Student: The target is an HTH LytTR-type domain-containing protein from Lactobacillales.

Target sequence: MKINYLWDTNYAKNEIRVQLHPSNQNLKINITSKQQLEVIDPKNQRHLNLDHQQILLIEAMDNLSKIYTIDNRIYYVRGRLKDLEYLAGEKIFRINNSLILNLNEVQSFKSGKYARLEVQTNDDQIFVVSRHYAKQIREIL

Starting minibinder sequence: SGRAARRLAGKEFESVEEFMEDFLAAYEGGLLTPAEAREVLAAARRQFRRDGDPAALRDFEEFAADFLRFMEEEVRRRNQ

Computed backbone of the complex, before any changes:
């Protein structure tokens, strides 16, 4: 089987196009995405690769995003929250204008006022999912 | 009225979602009285009507009705 690769910046970073002959329409294709994010350690300014699964939450800053890990470490990544929304495929999902949260770390949730959702993480923190995101996130939980 | 009420009433929001987050942060932070909250909602309603997006206006009105129901019950409880 011949595989051709085309790299094109017109695709979003989380977008893949697979073009097949119709005789292969039942072909099972496994696609492995990058499981790590390049981040900056603020203590020493070193760049390292952080496993996506280590992310607890990401907080909006001006030109940077602040990452809090499950083990209480802090890193920074260039870009705004919208540039990180591709992480939704791993259930690391935007919950309001200020935060992306790793939904795999949610232990419980309940309805909040005004159609919001209140989620509690495994470390007992409470976060509020805004009305805009609450419906679809409730379907994932 | 207060500073937060004038800021919110004078702001043009890019979306209903932006309005709802800013409004609730101010109200739940204790920066708006019930009267001021009603004034801010009235100002936002005028903006979303001018914007001419029926789906956005419907979304706004649904939020506003839900918020006012809870706020008016809260005020009634405090007056007992």
């Amino acid at each position: 089987m011949k595989i051709n690769y085309l790299w094109d910046t017109n695709y979003a970073k989380n977008e893949i196009r697979v073009q097949l002959h119709p005789s292969n329409q039942n072909l099972k294709i496994n696609i492995t995405s990058k499981q790590q994010l390049e981040v900056i350690d603020p203590k020493n300014q070193r760049h390292l690769n952080l496993d996506h699964q280590q992310i607890l939450l990401i907080e909006a800053m001006d030109n940077l995003s602040k990452i809090y890990t499950i083990d209480n470490r802090i890193y920074y990544v260039r870009g705004r929250l919208k540039d990180l929304e591709y992480l939704a495929g791993e259930k690391i999902f935007r919950i309001n204008n200020s935060l992306i949260l790793n939904l795999n770390e949610v232990q419980s949730f309940k309805s909040g006022k005004y159609a919001r959702l209140e989620v509690q993480t495994n470390d007992d923190q409470i976060f509020v999912v805004s009305r805009h995101y609450a419906k679809q996130i409730r379907e994932i939980l | 009225s207060g500073r937060a009420a004038r800021r919110l009433a004078g702001k043009e929001f890019e979306s209903v979602e932006e309005f709802m987050e800013d409004f609730l942060a101010a109200y739940e932070g204790g920066l708006l009285t019930p009267a001021e909250a009603r004034e801010v909602l009235a100002a936002a309603r005028r903006q979303f009507r001018r914007d001419g997006d029926p789906a956005a206006l419907r979304d706004f009105e649904e939020f506003a009705a839900d918020f006012l129901r809870f706020m008016e019950e809260e005020v009634r409880r405090r007056n007992q």

Tutor: All structures and binding effects here are computed predictions, with no measurement behind them.

Student: What would you expect if F67I were applied to the starting binder?

Tutor: Expect weaker binding, likely. Binder Phe67, on helix 4, rests against target Tyr114. With isoleucine, the binder cannot be placed reliably, so it is only an inference that a branched side chain substitutes poorly for the ring. The start remains our template, the design we build on.

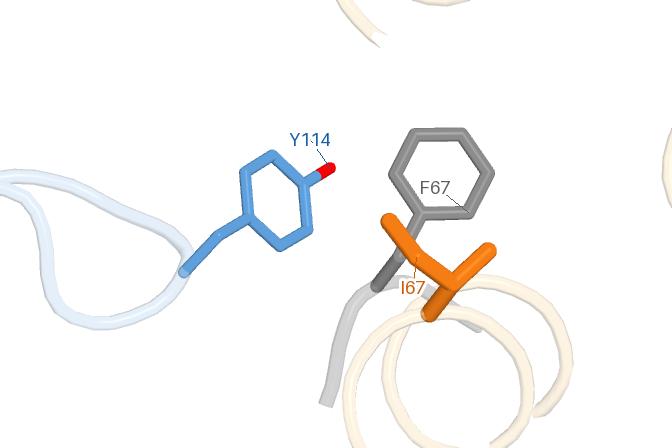
F67I beside target Tyr114, with the old side chain gray, the new one orange and the target blue. Here and below, any dashes link polar atoms that lie close in one sampled model; some don't hold up in repeat predictions, and the text doesn't count them.

Student: Is the E17S/E21Y variant a gain or a loss?

Tutor: A large predicted loss. On the template's helix 2, Glu17 hydrogen-bonds to target His132, while Glu21 nestles against target Asn96, Asn97 and Ser130, hydrogen-bonding to Asn97. Disrupting this polar network may be costly, but the variant's placement is uncertain and neither replacement can be blamed alone.

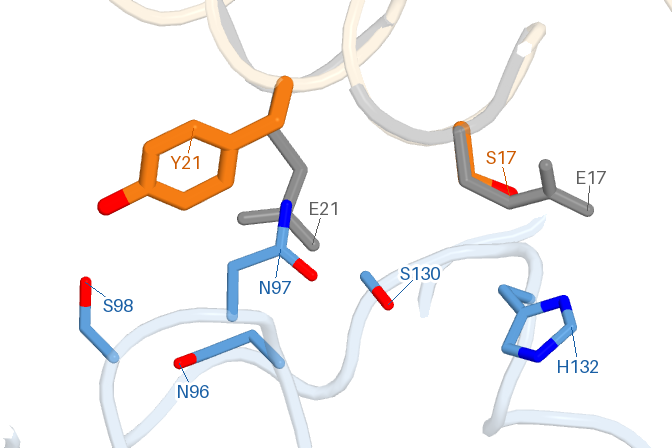
E17S/E21Y laid onto the template's pose, near target Asn96, Asn97, Ser130 and His132.

Student: Can you tell me whether E17N improves or worsens binding?

Tutor: It improves predicted binding. Binder Asn17 still touches target His132, but its hydrogen bond goes to target Asn97 instead. An amide can both donate and accept hydrogen bonds, which may suit that partner. This variant becomes the template.

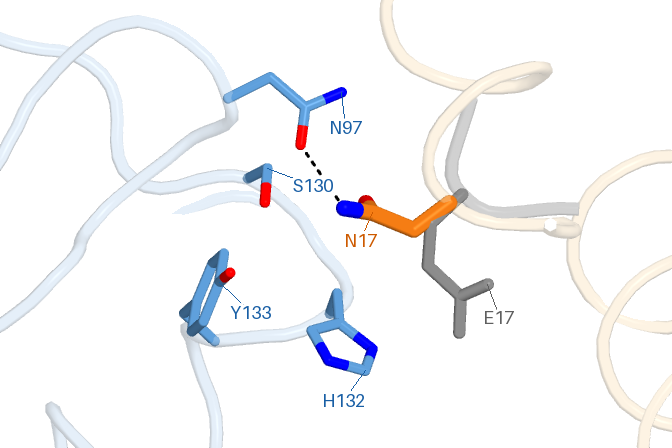
E17N with target Asn97, Ser130, His132 and Tyr133.

Student: Would L24M/F70D bind weaker than the template, or stronger?

Tutor: Far weaker, by prediction. Both binder positions keep touching target Tyr114, but position 24, on helix 2, loses target Arg116, and position 70, on helix 4, loses target Lys113. A more flexible methionine or a short, charged aspartate could loosen the packing; the pair leaves open which matters.

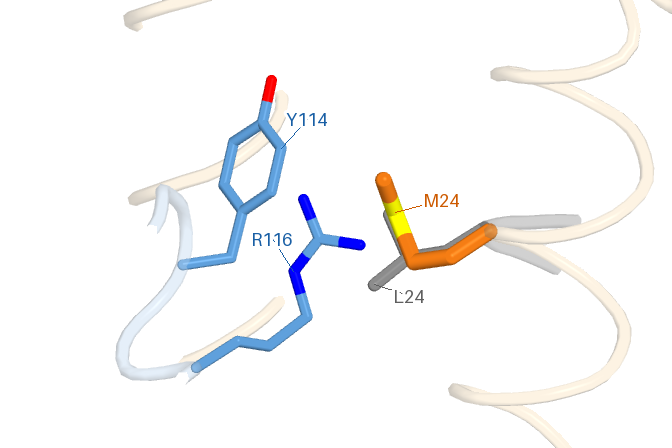
L24M with target Tyr114 and Arg116.

Student: What would you expect from N17H/L24V?

Tutor: Expect roughly unchanged binding. Binder His17 touches target His132 without the hydrogen bond to target Asn97, and the shorter binder Val24 reaches target Tyr114 but not Arg116. The contacts don't explain why these losses are tolerated. The template stays.

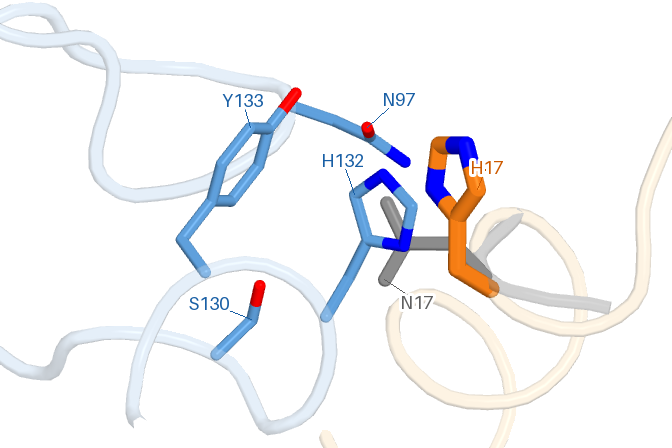
N17H with target Asn97, Ser130, His132 and Tyr133.

Student: In your view, is E28S a gain or a loss?

Tutor: Seemingly a heavy loss, as modelled. Binder Glu28, on helix 2, forms a salt bridge with target Arg116. Serine, short and uncharged, finds no lasting partner, and the binder sits differently. That suggests the charge pair helps hold its orientation.

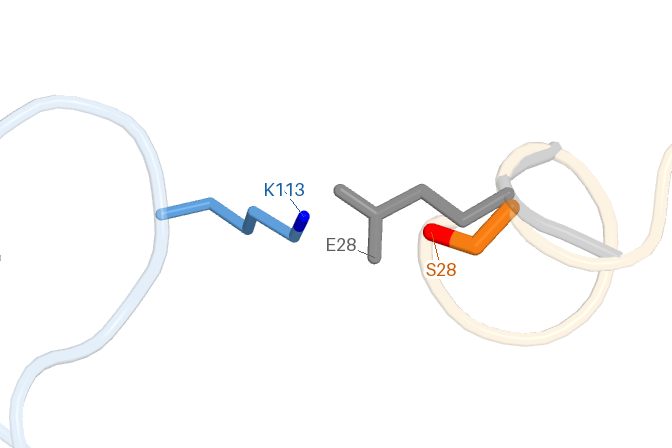
E28S near target Lys113, with the old binder laid onto the new pose.

Student: Does F63Y improve or worsen binding?

Tutor: It worsens the predicted binding. Binder Phe63, on helix 4, lies against target Tyr114 and Arg131. Tyrosine keeps only the arginine contact, and binder Met20 loses its own contact with that arginine. Perhaps the added hydroxyl is hard to accommodate and unsettles its neighbours.

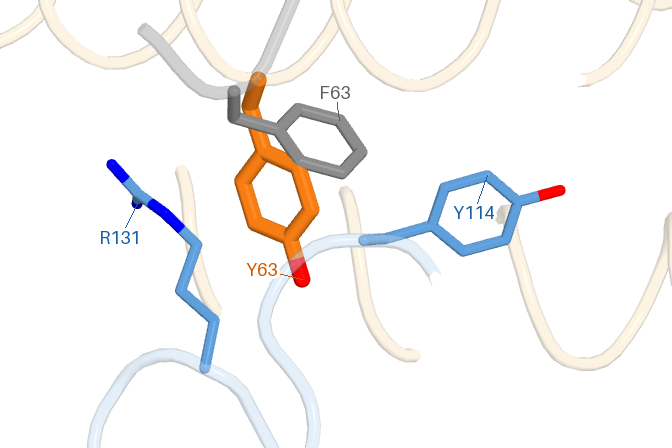
F63Y with target Tyr114 and Arg131.

Student: Would N17Q/M20E bind weaker or stronger?

Tutor: Stronger, the prediction says. Binder Gln17 keeps the hydrogen bond to target Asn97 and now packs against it as well as His132. On the same helix, binder Glu20 retains methionine's contact with target Arg131 and adds a salt bridge. Either replacement could drive the gain, which comes although binder Phe63 loses its contacts. Both enter the template.

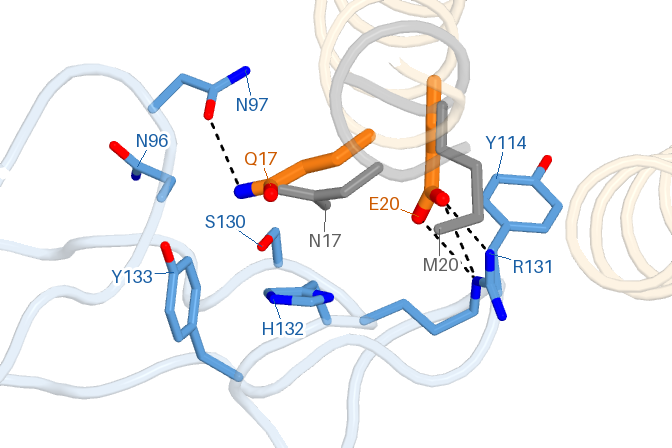
N17Q/M20E with target residues including Asn97, Arg131 and His132.

Student: What would you expect if L24I/F67M were applied?

Tutor: Expect much weaker binding. Both new side chains touch target Tyr114, but binder position 24 loses target Arg116. Target Arg131 also loses its packing with binder Glu20 and its salt bridge with binder Asp59. Binder Tyr27 and Glu28 now reach target Tyr114, and binder Glu14 pairs with target Arg80, apparently without compensating. The replacements' effects cannot be separated.

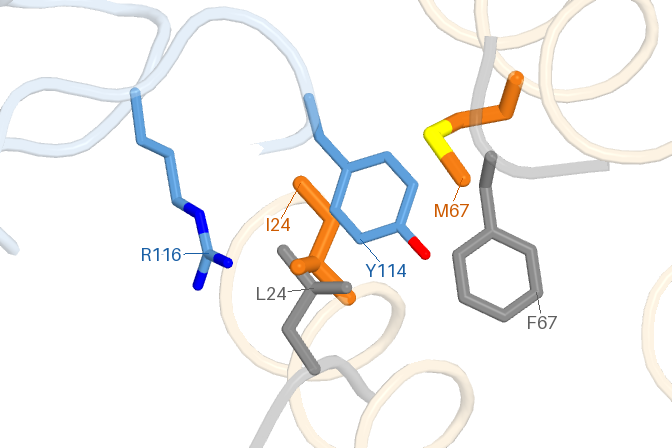
L24I/F67M with target Tyr114 and Arg116.

Student: Is A9L/F70E a gain or a loss?

Tutor: Seemingly neither; a predicted wash. Binder position 9, on helix 1, has no persistent target contact either way, and binder Glu70 still lies against target Tyr114. A ring there appears dispensable, at least in this pairing. Neither replacement is kept.

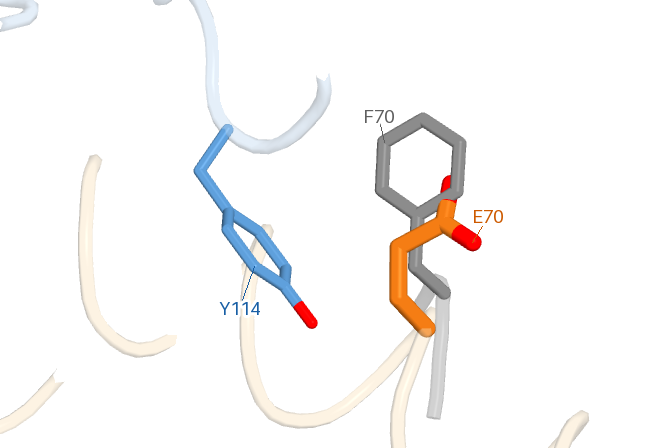
F70E with target Tyr114.

Student: Can you tell me whether L24F improves or worsens binding?

Tutor: It worsens computed binding greatly. Binder Phe24 touches target Tyr114 and Arg116 just as leucine does, so the contacts offer no explanation. The larger, rigid ring may fit this space poorly.

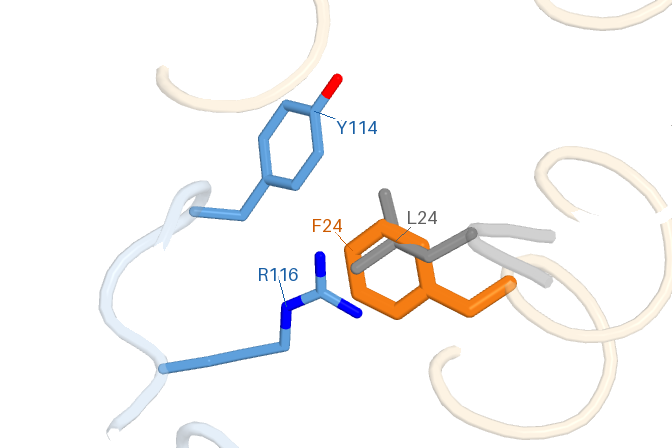
L24F with target Tyr114 and Arg116.

Student: Would D66I bind weaker than the template, or stronger?

Tutor: Stronger, as modelled. Binder Asp66, on helix 4, only grazes target Tyr114 and Ala115. Isoleucine settles against both, and binder Glu28 gains contact with that tyrosine. A hydrophobic side chain plausibly suits this loop's ring and methyl group better than a carboxylate does. D66I joins the template.

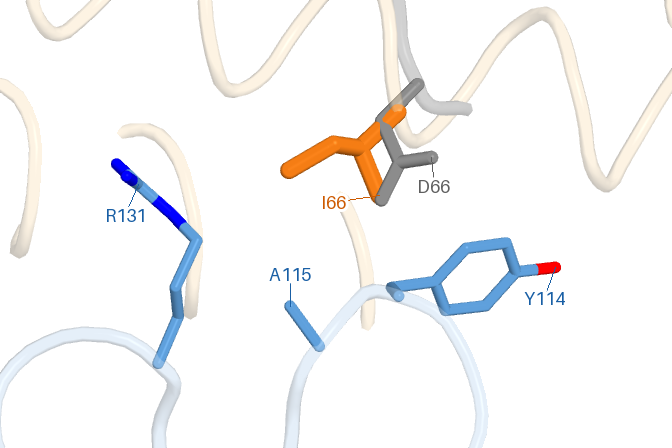
D66I with target Tyr114, Ala115 and Arg131.

Student: What would you expect from E18T?

Tutor: Expect about the same binding. Binder position 18, on helix 2, only brushes target Asn97 with either side chain, so there is probably little to gain or lose. The template keeps glutamate.

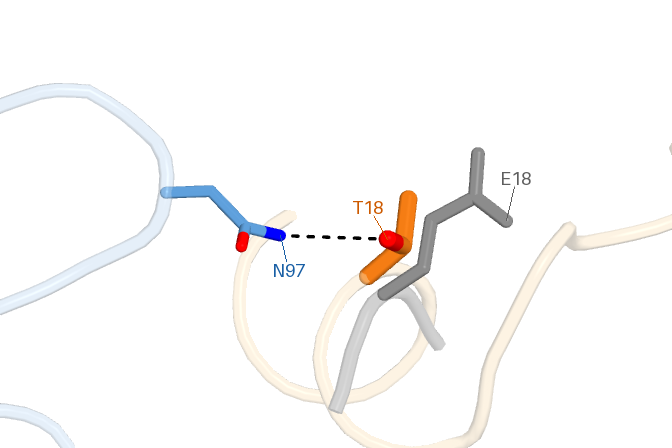
E18T with target Asn97.

Student: Would you call F70L a gain or a loss?

Tutor: A wash, by prediction. Binder Leu70 still meets target Tyr114 but not Lys113. Binder Glu28 also loses target Tyr114, and binder Ile66 loses target Ala115, suggesting these contacts are secondary. The template keeps Phe70.

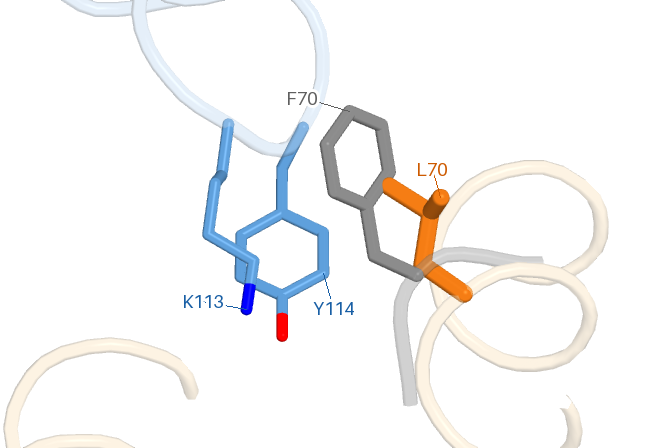
F70L with target Lys113 and Tyr114.

Student: Does D59N improve or worsen binding?

Tutor: Neither; the prediction looks neutral. Binder Asp59, on helix 4, forms a salt bridge with target Arg131. Asparagine hydrogen-bonds to that residue instead, which may make up for the missing charge. Aspartate stays in the template.

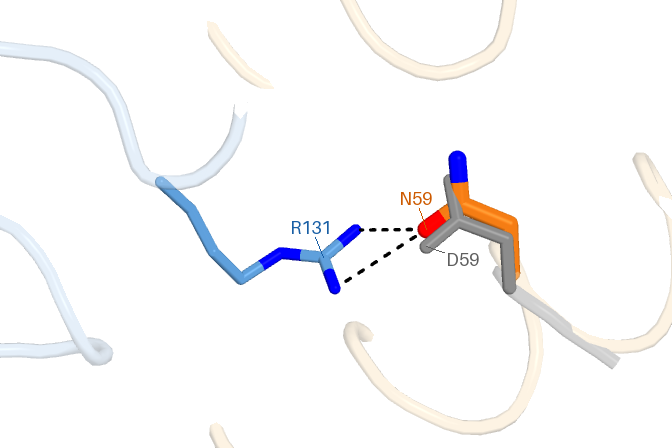
D59N with target Arg131.

Student: Would F70Y bind weaker or stronger?

Tutor: Probably neither; predicted binding is roughly equal. Binder Tyr70 preserves the ring's contacts with target Lys113 and Tyr114, while binder Ile66 loses target Ala115. The hydroxyl brings no evident benefit, and the template is unchanged.

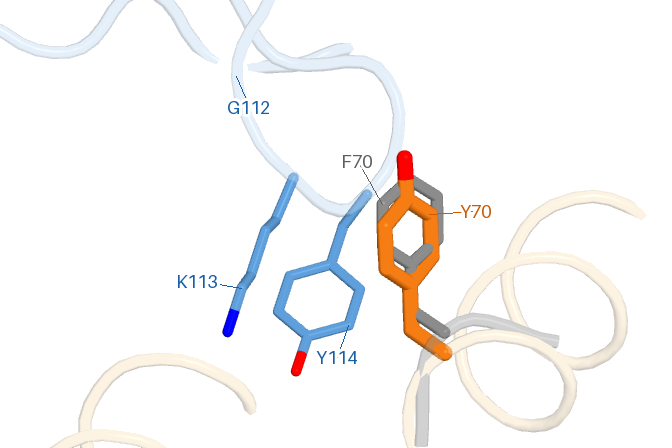
F70Y with target Gly112, Lys113 and Tyr114.

Student: Which variant is best overall?

Tutor: The one carrying E17Q/M20E/D66I relative to the start. It is predicted to bind far better than the start, with a confidently modelled interface.

Its sequence: SGRAARRLAGKEFESVQEFEEDFLAAYEGGLLTPAEAREVLAAARRQFRRDGDPAALRDFEEFAAIFLRFMEEEVRRRNQ

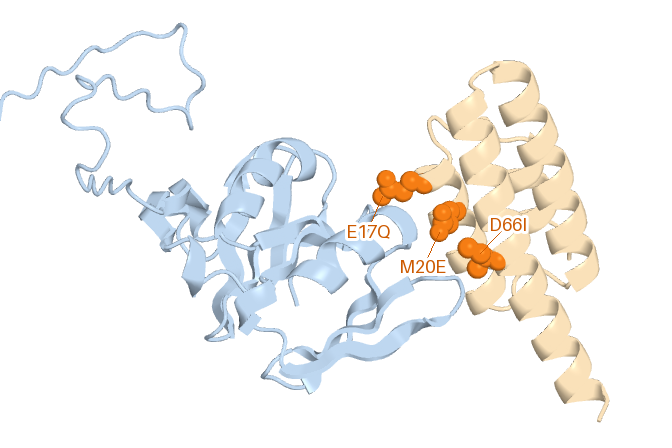
The whole final complex, with the target pale blue, the binder pale orange and the side chains that differ from the start as orange spheres.

Student: What does this target want from a binder?

Tutor: The predictions favor nonpolar packing around target Tyr114, supplied from helices 2 and 4 by binder Leu24, Ile66 and Phe67. Binder position 70 is more forgiving, accepting leucine, tyrosine and, alongside A9L, glutamate.

They also favor partners for the target's arginines: binder Glu28 for Arg116, and binder Glu20 and Asp59 for Arg131, though asparagine serves about as well at 59. Near target Asn97, they favor an amide at binder position 17, beside the hydrogen-bonding binder Glu21. The individual worth of Glu20 and Glu21 is less certain, since each changes only in a pair.

They disfavor phenylalanine at binder position 24, serine at 28, tyrosine at 63 and isoleucine at 67, along with E17S/E21Y, L24M/F70D and L24I/F67M. Valine at 24 is tolerated alongside N17H, but leucine remains the best-supported choice.